Mutating an antibody Fv against a DUF2577 family protein

The target was a DUF2577 family protein from Eubacteriales, possibly a single domain of it.

Target sequence: MEDNPYSSFWQAIRQEIAEQRIPANVTGTVTSAAPLKIKMGNIELDQNDVKVNALLRGDDALRLGDTVLMTPRGDQQLFYVLCKVVGA

Starting Fv, numbered sequentially along each chain: VH: QVQLVESGPEMRKPGESLKISCKTSGYTFTDSKLAWVRQLPGKGLQWMGIIDPGDSDTRYHPSVQGHVTMSTDSSLTTAYLQWSSLKASDTGIYYCARNGPSFPTNFTIHSWGQGTLVTVSS VL: DIQLTQSPDSLAVSLGERATINCKSSQSLLQSFFNLNGLAWYQHKSGQPPKLLFFWAYIRASGVSDRFSGSGSGTDFTLTIDNLQAEDVALYYCQHAFSFPLNFGQGTKLEIK

Here is the predicted structure of the unmutated complex.
Amino acid sequence: MEDNPYSSFWQAIRQEIAEQRIPANVTGTVTSAAPLKIKMGNIELDQNDVKVNALLRGDDALRLGDTVLMTPRGDQQLFYVLCKVVGA
Amino acid sequence: QVQLVESGPEMRKPGESLKISCKTSGYTFTDSKLAWVRQLPGKGLQWMGIIDPGDSDTRYHPSVQGHVTMSTDSSLTTAYLQWSSLKASDTGIYYCARNGPSFPTNFTIHSWGQGTLVTVSS
Amino acid sequence: DIQLTQSPDSLAVSLGERATINCKSSQSLLQSFFNLNGLAWYQHKSGQPPKLLFFWAYIRASGVSDRFSGSGSGTDFTLTIDNLQAEDVALYYCQHAFSFPLNFGQGTKLEIK
């Protein structure tokens, strides 16, 4: 039985979350707005790796240097970018 | 089907220039980064660097920085590795290598060319 | 720069036995965001280009036999081949995917005893 490497990776992530070894949400930093690139630690995500909250447009669009909160969606093999986060 | 077809073997003398190529097919050229990996005589695999054909962002291993140039031509779906002045120590096999197209595979090599033998001797 | 040191440089193992190859990193490869390590293993048989066996230390690539397994965390990683077969004769390399440059280990030659 042949494993799909993408599915195996995302199953590992779901297991780490389910066992509470990592949080369900992660943060990233926007390193390019066009084309979109987001960095989580040493990991770089591009536009094929994310879906962005539709409200993050116009004045609220993602910009270089923004910190974002994301949630992994293993069922879709990507991350949802939920919101920007800033200091209060 | 993904294919990486490298140019044929090369014979050169020290000080000569050389440009070898890697023609890709079976995927969208700008979706995957391309690496070059060499194997020198009696040595293991050495990562030489990586280029993103989408924006030409290029990272070299320090040991080859300034000695080689990586480039791409998107209209030809081809990557290039180029020397302006070869050394005898450049003799070896040079593989072009396709990284996975997206996270989590985008920094591991999933497709390889057949290798180009480069021989540099007096 | 992160350096990878494999051990042993070569080993000979009898058919049907277990082969164990170690890879040691000069720095931790743990990506804490996922609690997973950015390390890959490759098999390089004579006359063929290399083949990916594992990435993220233990995630199996397509077409890789269940006899192979990857393990380890932080700085110490292991590739294990159970029930060794003649077709497993090859050079084996670890490579990290943590930060540029993405160095390989020096390689381990596996032979049949």

All structures and outcomes here were computed, not measured, and real binding may differ.

Round 1. Light-chain Trp56 to Val yielded a binder predicted to grip the target less firmly than the starting Fv, which remained the working design. This CDR-L2 tryptophan had rested against Phe9 in a target helix. The variant could not be placed reliably, but valine is probably too short to cover that ring.

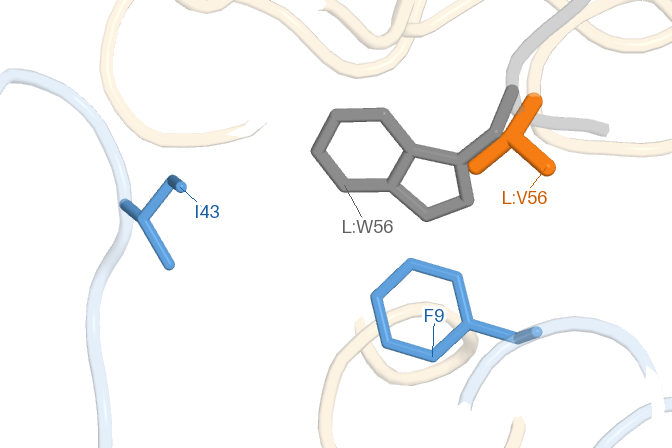
Light-chain Trp56 to Val near target Phe9 and Ile43, with the old side chain gray, the new one orange and target residues blue. Dashes in these pictures mark polar contacts in a single prediction; the text follows the consensus of the predictions, so the two can differ.

Round 2. With heavy-chain Thr105 to Ile and Asn106 to Ile, the predicted hold was looser than the working design's, and both were dropped. In CDR-H3, Thr105 had packed against and hydrogen-bonded to target Tyr6, while Asn106 had bonded to the backbone of target Glu44. Isoleucine side chains cannot make such bonds, which may explain why no dependable pose emerged.

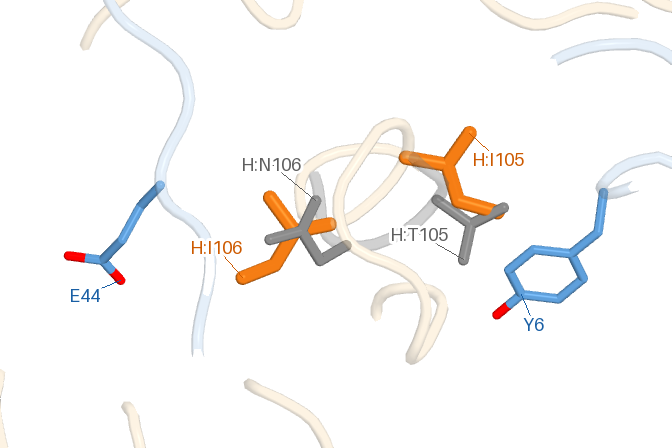
Heavy-chain Thr105 to Ile and Asn106 to Ile, laid onto the earlier pose beside target Tyr6 and Glu44.

Round 3. Relative to the working design, light-chain Gln31 to Leu with Ser32 to Asp was expected to bind worse and was set aside. In CDR-L1, Gln31 had leaned on target Ile43, and Ser32 had only grazed target Ile22. The variant's placement was uncertain, and the old contacts did not reveal which mutation was responsible.

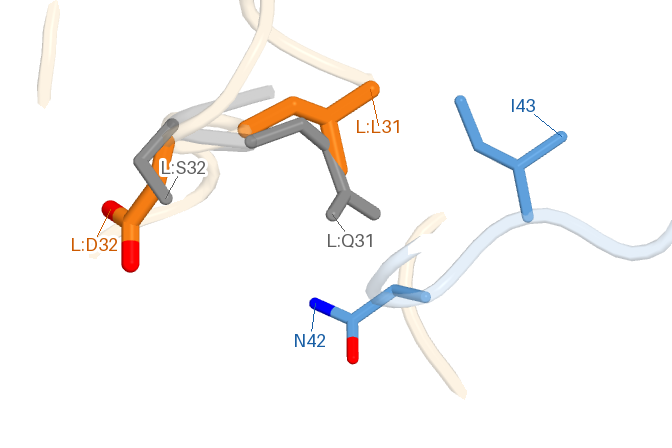
Light-chain Gln31 to Leu and Ser32 to Asp near target Asn42 and Ile43.

Round 4. The variant combining heavy-chain Phe103 to Leu and light-chain Asn35 to Thr was predicted to engage the target less strongly than the working design, and was discarded. Phe103 of CDR-H3 had nestled among target Phe9, Trp10, Ile43, Leu45, Asp49 and Phe79, its backbone hydrogen-bonding to Asp49. Asn35 of CDR-L1 had touched and hydrogen-bonded to target Glu16. No clear pose formed; a less well filled pocket, a shorter reach toward Glu16, or both could account for that.

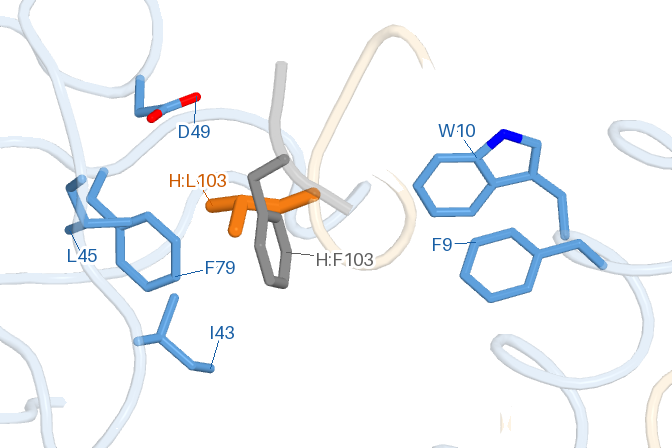
Heavy-chain Phe103 to Leu among target Phe9, Trp10, Ile43, Leu45, Asp49 and Phe79.

Round 5. Heavy-chain Ser102 to Arg with light-chain Phe34 to Leu yielded a firmer predicted grip, and this variant became the working design. Ser102 had hydrogen-bonded to target Tyr6; the longer arginine lay against that ring and reached the backbones of target Asn48 and Gln77. Leu34 kept the phenylalanine's contacts with target Ile13 and Met40 but gave up Ile43 and Phe79, and light-chain Phe33 lost target Val26. Arginine's reach was a plausible source of the gain, but neither mutation was tested alone.

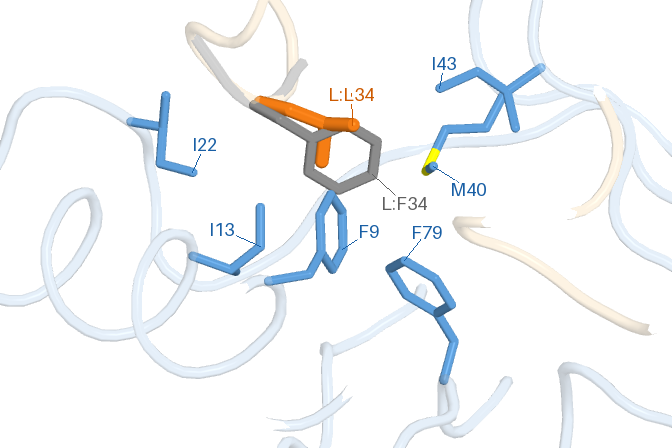
Light-chain Phe34 to Leu with target Phe9, Ile13, Ile22, Met40, Ile43 and Phe79.

Round 6. Judged against the working design, the heavy-chain Phe103 to Trp variant had a far looser predicted hold and was rejected. Phenylalanine had occupied the largely hydrophobic pocket between target Phe9, Trp10, Ile43, Leu45 and Phe79. Tryptophan gave no trustworthy pose, suggesting that the pocket required a particular size and shape, which a bulkier aromatic did not match.

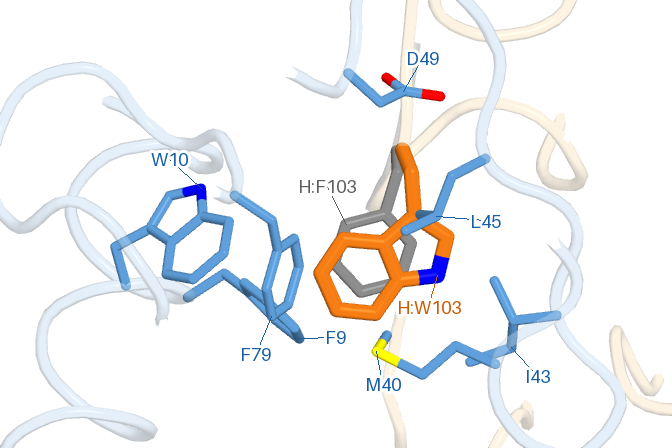
Heavy-chain Phe103 to Trp among target Phe9, Trp10, Met40, Ile43, Leu45, Asp49 and Phe79.

Round 7. Light-chain Phe33 to Leu was expected to bind about as well as the working design, which was retained. The CDR-L1 phenylalanine had covered target Met40 and Gly41, whereas leucine touched only Met40. The aromatic ring and its contact with Gly41 therefore seemed dispensable.

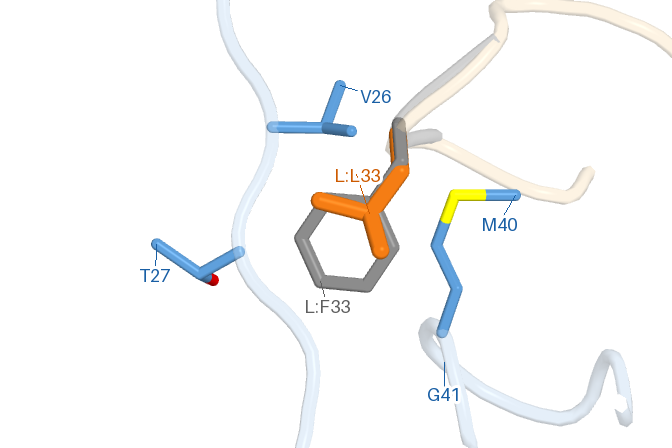
Light-chain Phe33 to Leu near target Val26, Thr27, Met40 and Gly41.

Round 8. The heavy-chain Pro101 to Asp variant was modelled as engaging the target about as strongly as the working design, and was not kept. The CDR-H3 proline had scarcely met target Tyr6, while aspartate hydrogen-bonded to it. Light-chain Phe33 regained target Val26, but heavy-chain Arg102 lost its bond to the target Gln77 backbone. These changes may have cancelled out.

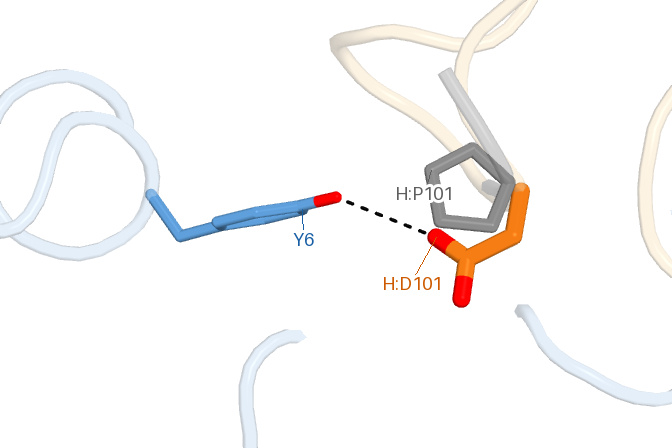
Heavy-chain Pro101 to Asp beside target Tyr6.

Round 9. Light-chain Trp56 to Phe yielded a weaker predicted grip than the working design's, so tryptophan stayed. By this stage it lay against both target Phe9 and Ile43. As with valine, the variant's position on the target was unresolved. A smaller aromatic apparently could not substitute for the broad indole surface.

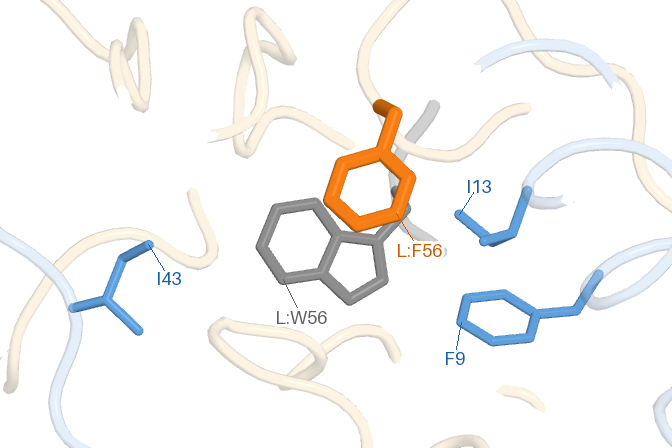
Light-chain Trp56 to Phe near target Phe9, Ile13 and Ile43.

Round 10. Judged against the working design, heavy-chain Phe103 to Ile left the predicted hold far looser, and it was abandoned. No reliable pose replaced the phenylalanine's fit between the target's Phe9 helix and Ile43 strand. Isoleucine is hydrophobic but smaller and branched. Together with the tryptophan result, this suggested that the flat phenyl ring matched the pocket especially well.

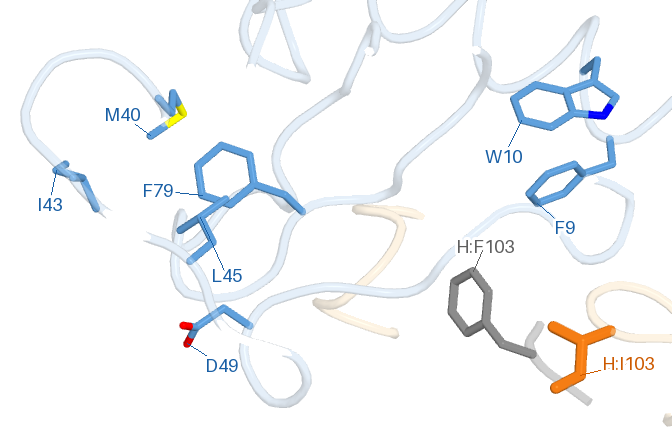
Heavy-chain Phe103 to Ile among target Phe9, Trp10, Met40, Ile43, Leu45, Asp49 and Phe79.

Round 11. Relative to the working design, light-chain Phe33 to Thr was predicted to bind better and was carried forward. Threonine kept target Met40 and exchanged Gly41 for Val26. Light-chain Leu34 picked up target Ile43, and heavy-chain Arg102 traded its bond to the target Gln77 backbone for one to the side chain. Heavy-chain Lys33 lost its salt bridge to target Glu44, and light-chain Leu36 lost target Ile13. Since leucine had been neutral here, threonine's more compact shape or its polarity may have helped the loop settle.

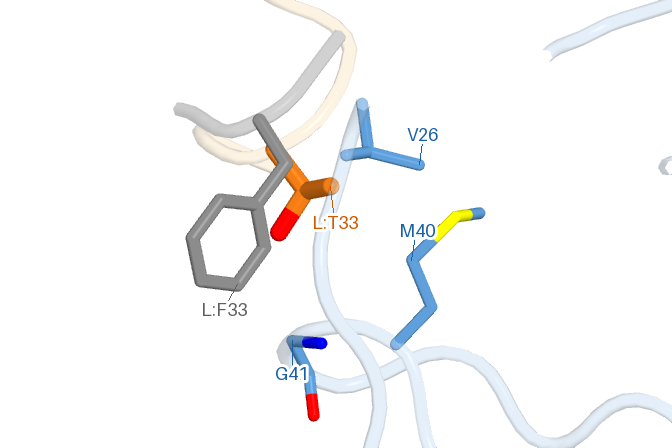
Light-chain Phe33 to Thr near target Val26, Met40 and Gly41.

Round 12. The heavy-chain Asp52 to Gln variant was computed to engage the target more strongly than the working design, and replaced it. This CDR-H2 aspartate had formed a salt bridge with target Lys37 in the starting Fv, but no longer made any consistent target contact, and neither did glutamine. The mutation removed a negative charge near heavy-chain Asp55 and Asp57, but the contacts did not explain the gain.

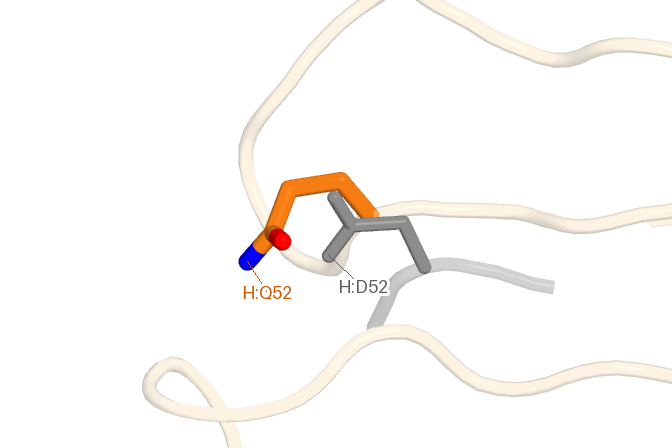
Heavy-chain Asp52 to Gln, with no target residue close enough to be drawn.

Round 13. Heavy-chain Phe103 to Leu with light-chain Leu34 to Phe yielded a binder expected to grip far less firmly than the working design, and both were dropped. Phe103 had filled its pocket, and Leu34 had lain against target Ile13, Met40 and Ile43. The variant found no convincing pose. Phe34 had been compatible with a well-defined complex earlier, so the loss of Phe103 was the likelier cause, though this round did not isolate it.

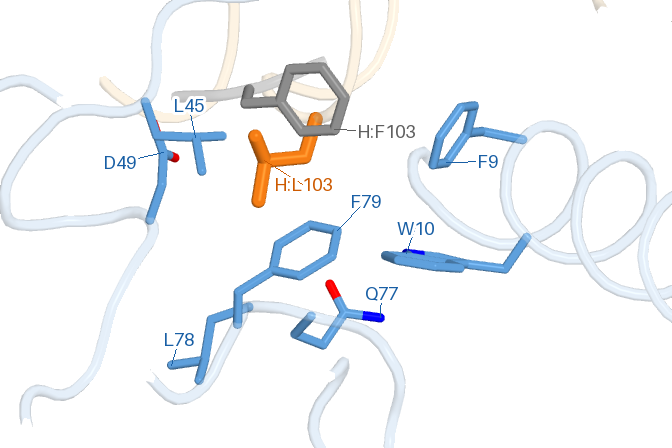
Heavy-chain Phe103 to Leu among target Phe9, Trp10, Leu45, Asp49, Gln77, Leu78 and Phe79.

Round 14. With light-chain Phe55 to Asp and Arg60 to Asp, the predicted hold was far looser than the working design's, and the pair was discarded. Framework Phe55 had packed against target Pro5, which Arg60 of CDR-L2 only brushed. Asp55 met target Tyr6 instead, and Asp60 lightly touched it. Heavy-chain His110 also gained Tyr6, but heavy-chain Arg102 lost its packing there and Thr105 its hydrogen bond, while light-chain Ile59 lost Pro5. Replacing a hydrophobic contact and adding negative charge near target Asp3 may together have disturbed the fit at the start of this helix.

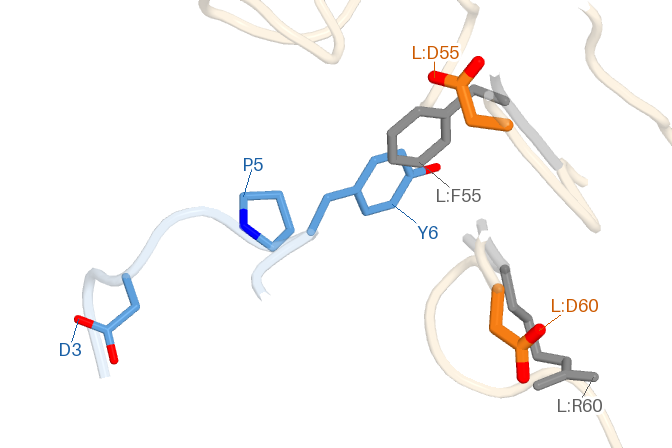
Light-chain Phe55 to Asp and Arg60 to Asp near target Asp3, Pro5 and Tyr6.

Round 15. Relative to the working design, light-chain Ala61 to Gln was predicted to bind better and was adopted. Both alanine and glutamine at this CDR-L2 position made only glancing contact with target Pro5, so the contacts left the improvement unexplained.

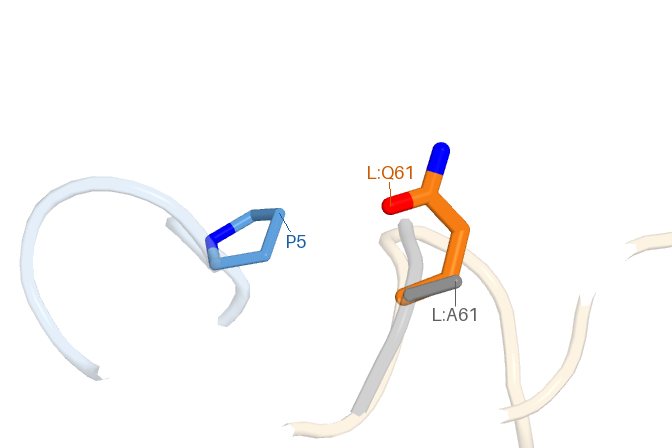
Light-chain Ala61 to Gln beside target Pro5.

The round 15 variant was the best overall, with a confidently modelled interface and far stronger predicted binding than the starting Fv. It carried heavy-chain Asp52 to Gln and Ser102 to Arg, and light-chain Phe33 to Thr, Phe34 to Leu and Ala61 to Gln.

Final sequence: VH: QVQLVESGPEMRKPGESLKISCKTSGYTFTDSKLAWVRQLPGKGLQWMGIIQPGDSDTRYHPSVQGHVTMSTDSSLTTAYLQWSSLKASDTGIYYCARNGPRFPTNFTIHSWGQGTLVTVSS VL: DIQLTQSPDSLAVSLGERATINCKSSQSLLQSTLNLNGLAWYQHKSGQPPKLLFFWAYIRQSGVSDRFSGSGSGTDFTLTIDNLQAEDVALYYCQHAFSFPLNFGQGTKLEIK

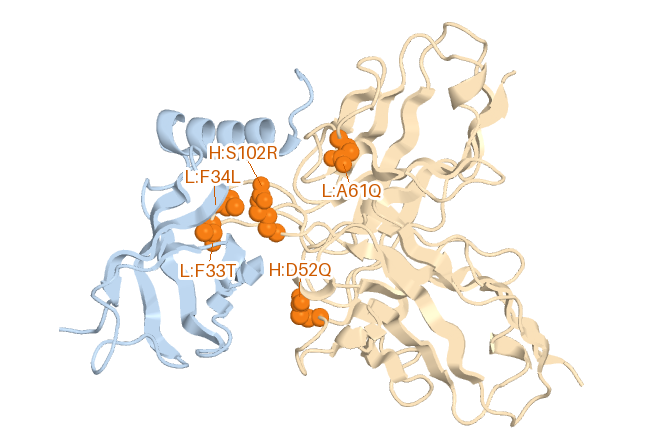
The whole final complex, with the target pale blue, the binder pale orange and side chains that differ from the start as orange spheres.

Above all, the predictions favored phenylalanine at heavy-chain 103, in the pocket lined by target Phe9, Trp10, Ile43, Leu45 and Phe79, and tryptophan at light-chain 56, over target Phe9 and Ile43. Beside these, they favored a compact threonine at light-chain 33 against target Val26 and Met40. Leucine at light-chain 34 and a long, hydrogen-bonding arginine at heavy-chain 102 were favored as a pair, and glutamines at heavy-chain 52 and light-chain 61 helped for unclear reasons.

Polar contacts surrounded this core in the final model. Heavy-chain Thr105 bonded to target Tyr6, heavy-chain Asn106 to the target Glu44 backbone, and light-chain Asn35 to target Glu16. Heavy-chain Asp55 and Asp57 paired with target Lys37, and heavy-chain Arg59 with target Glu44, although Asp57 also lay near that like charge. None of these was tested individually.

The predictions argued against resizing heavy-chain Phe103 or shrinking light-chain Trp56. They also disfavored three paired changes: isoleucines at heavy-chain 105 and 106, leucine and aspartate at light-chain 31 and 32, and aspartates at light-chain 55 and 60, where hydrophobic packing on target Pro5 appeared preferable.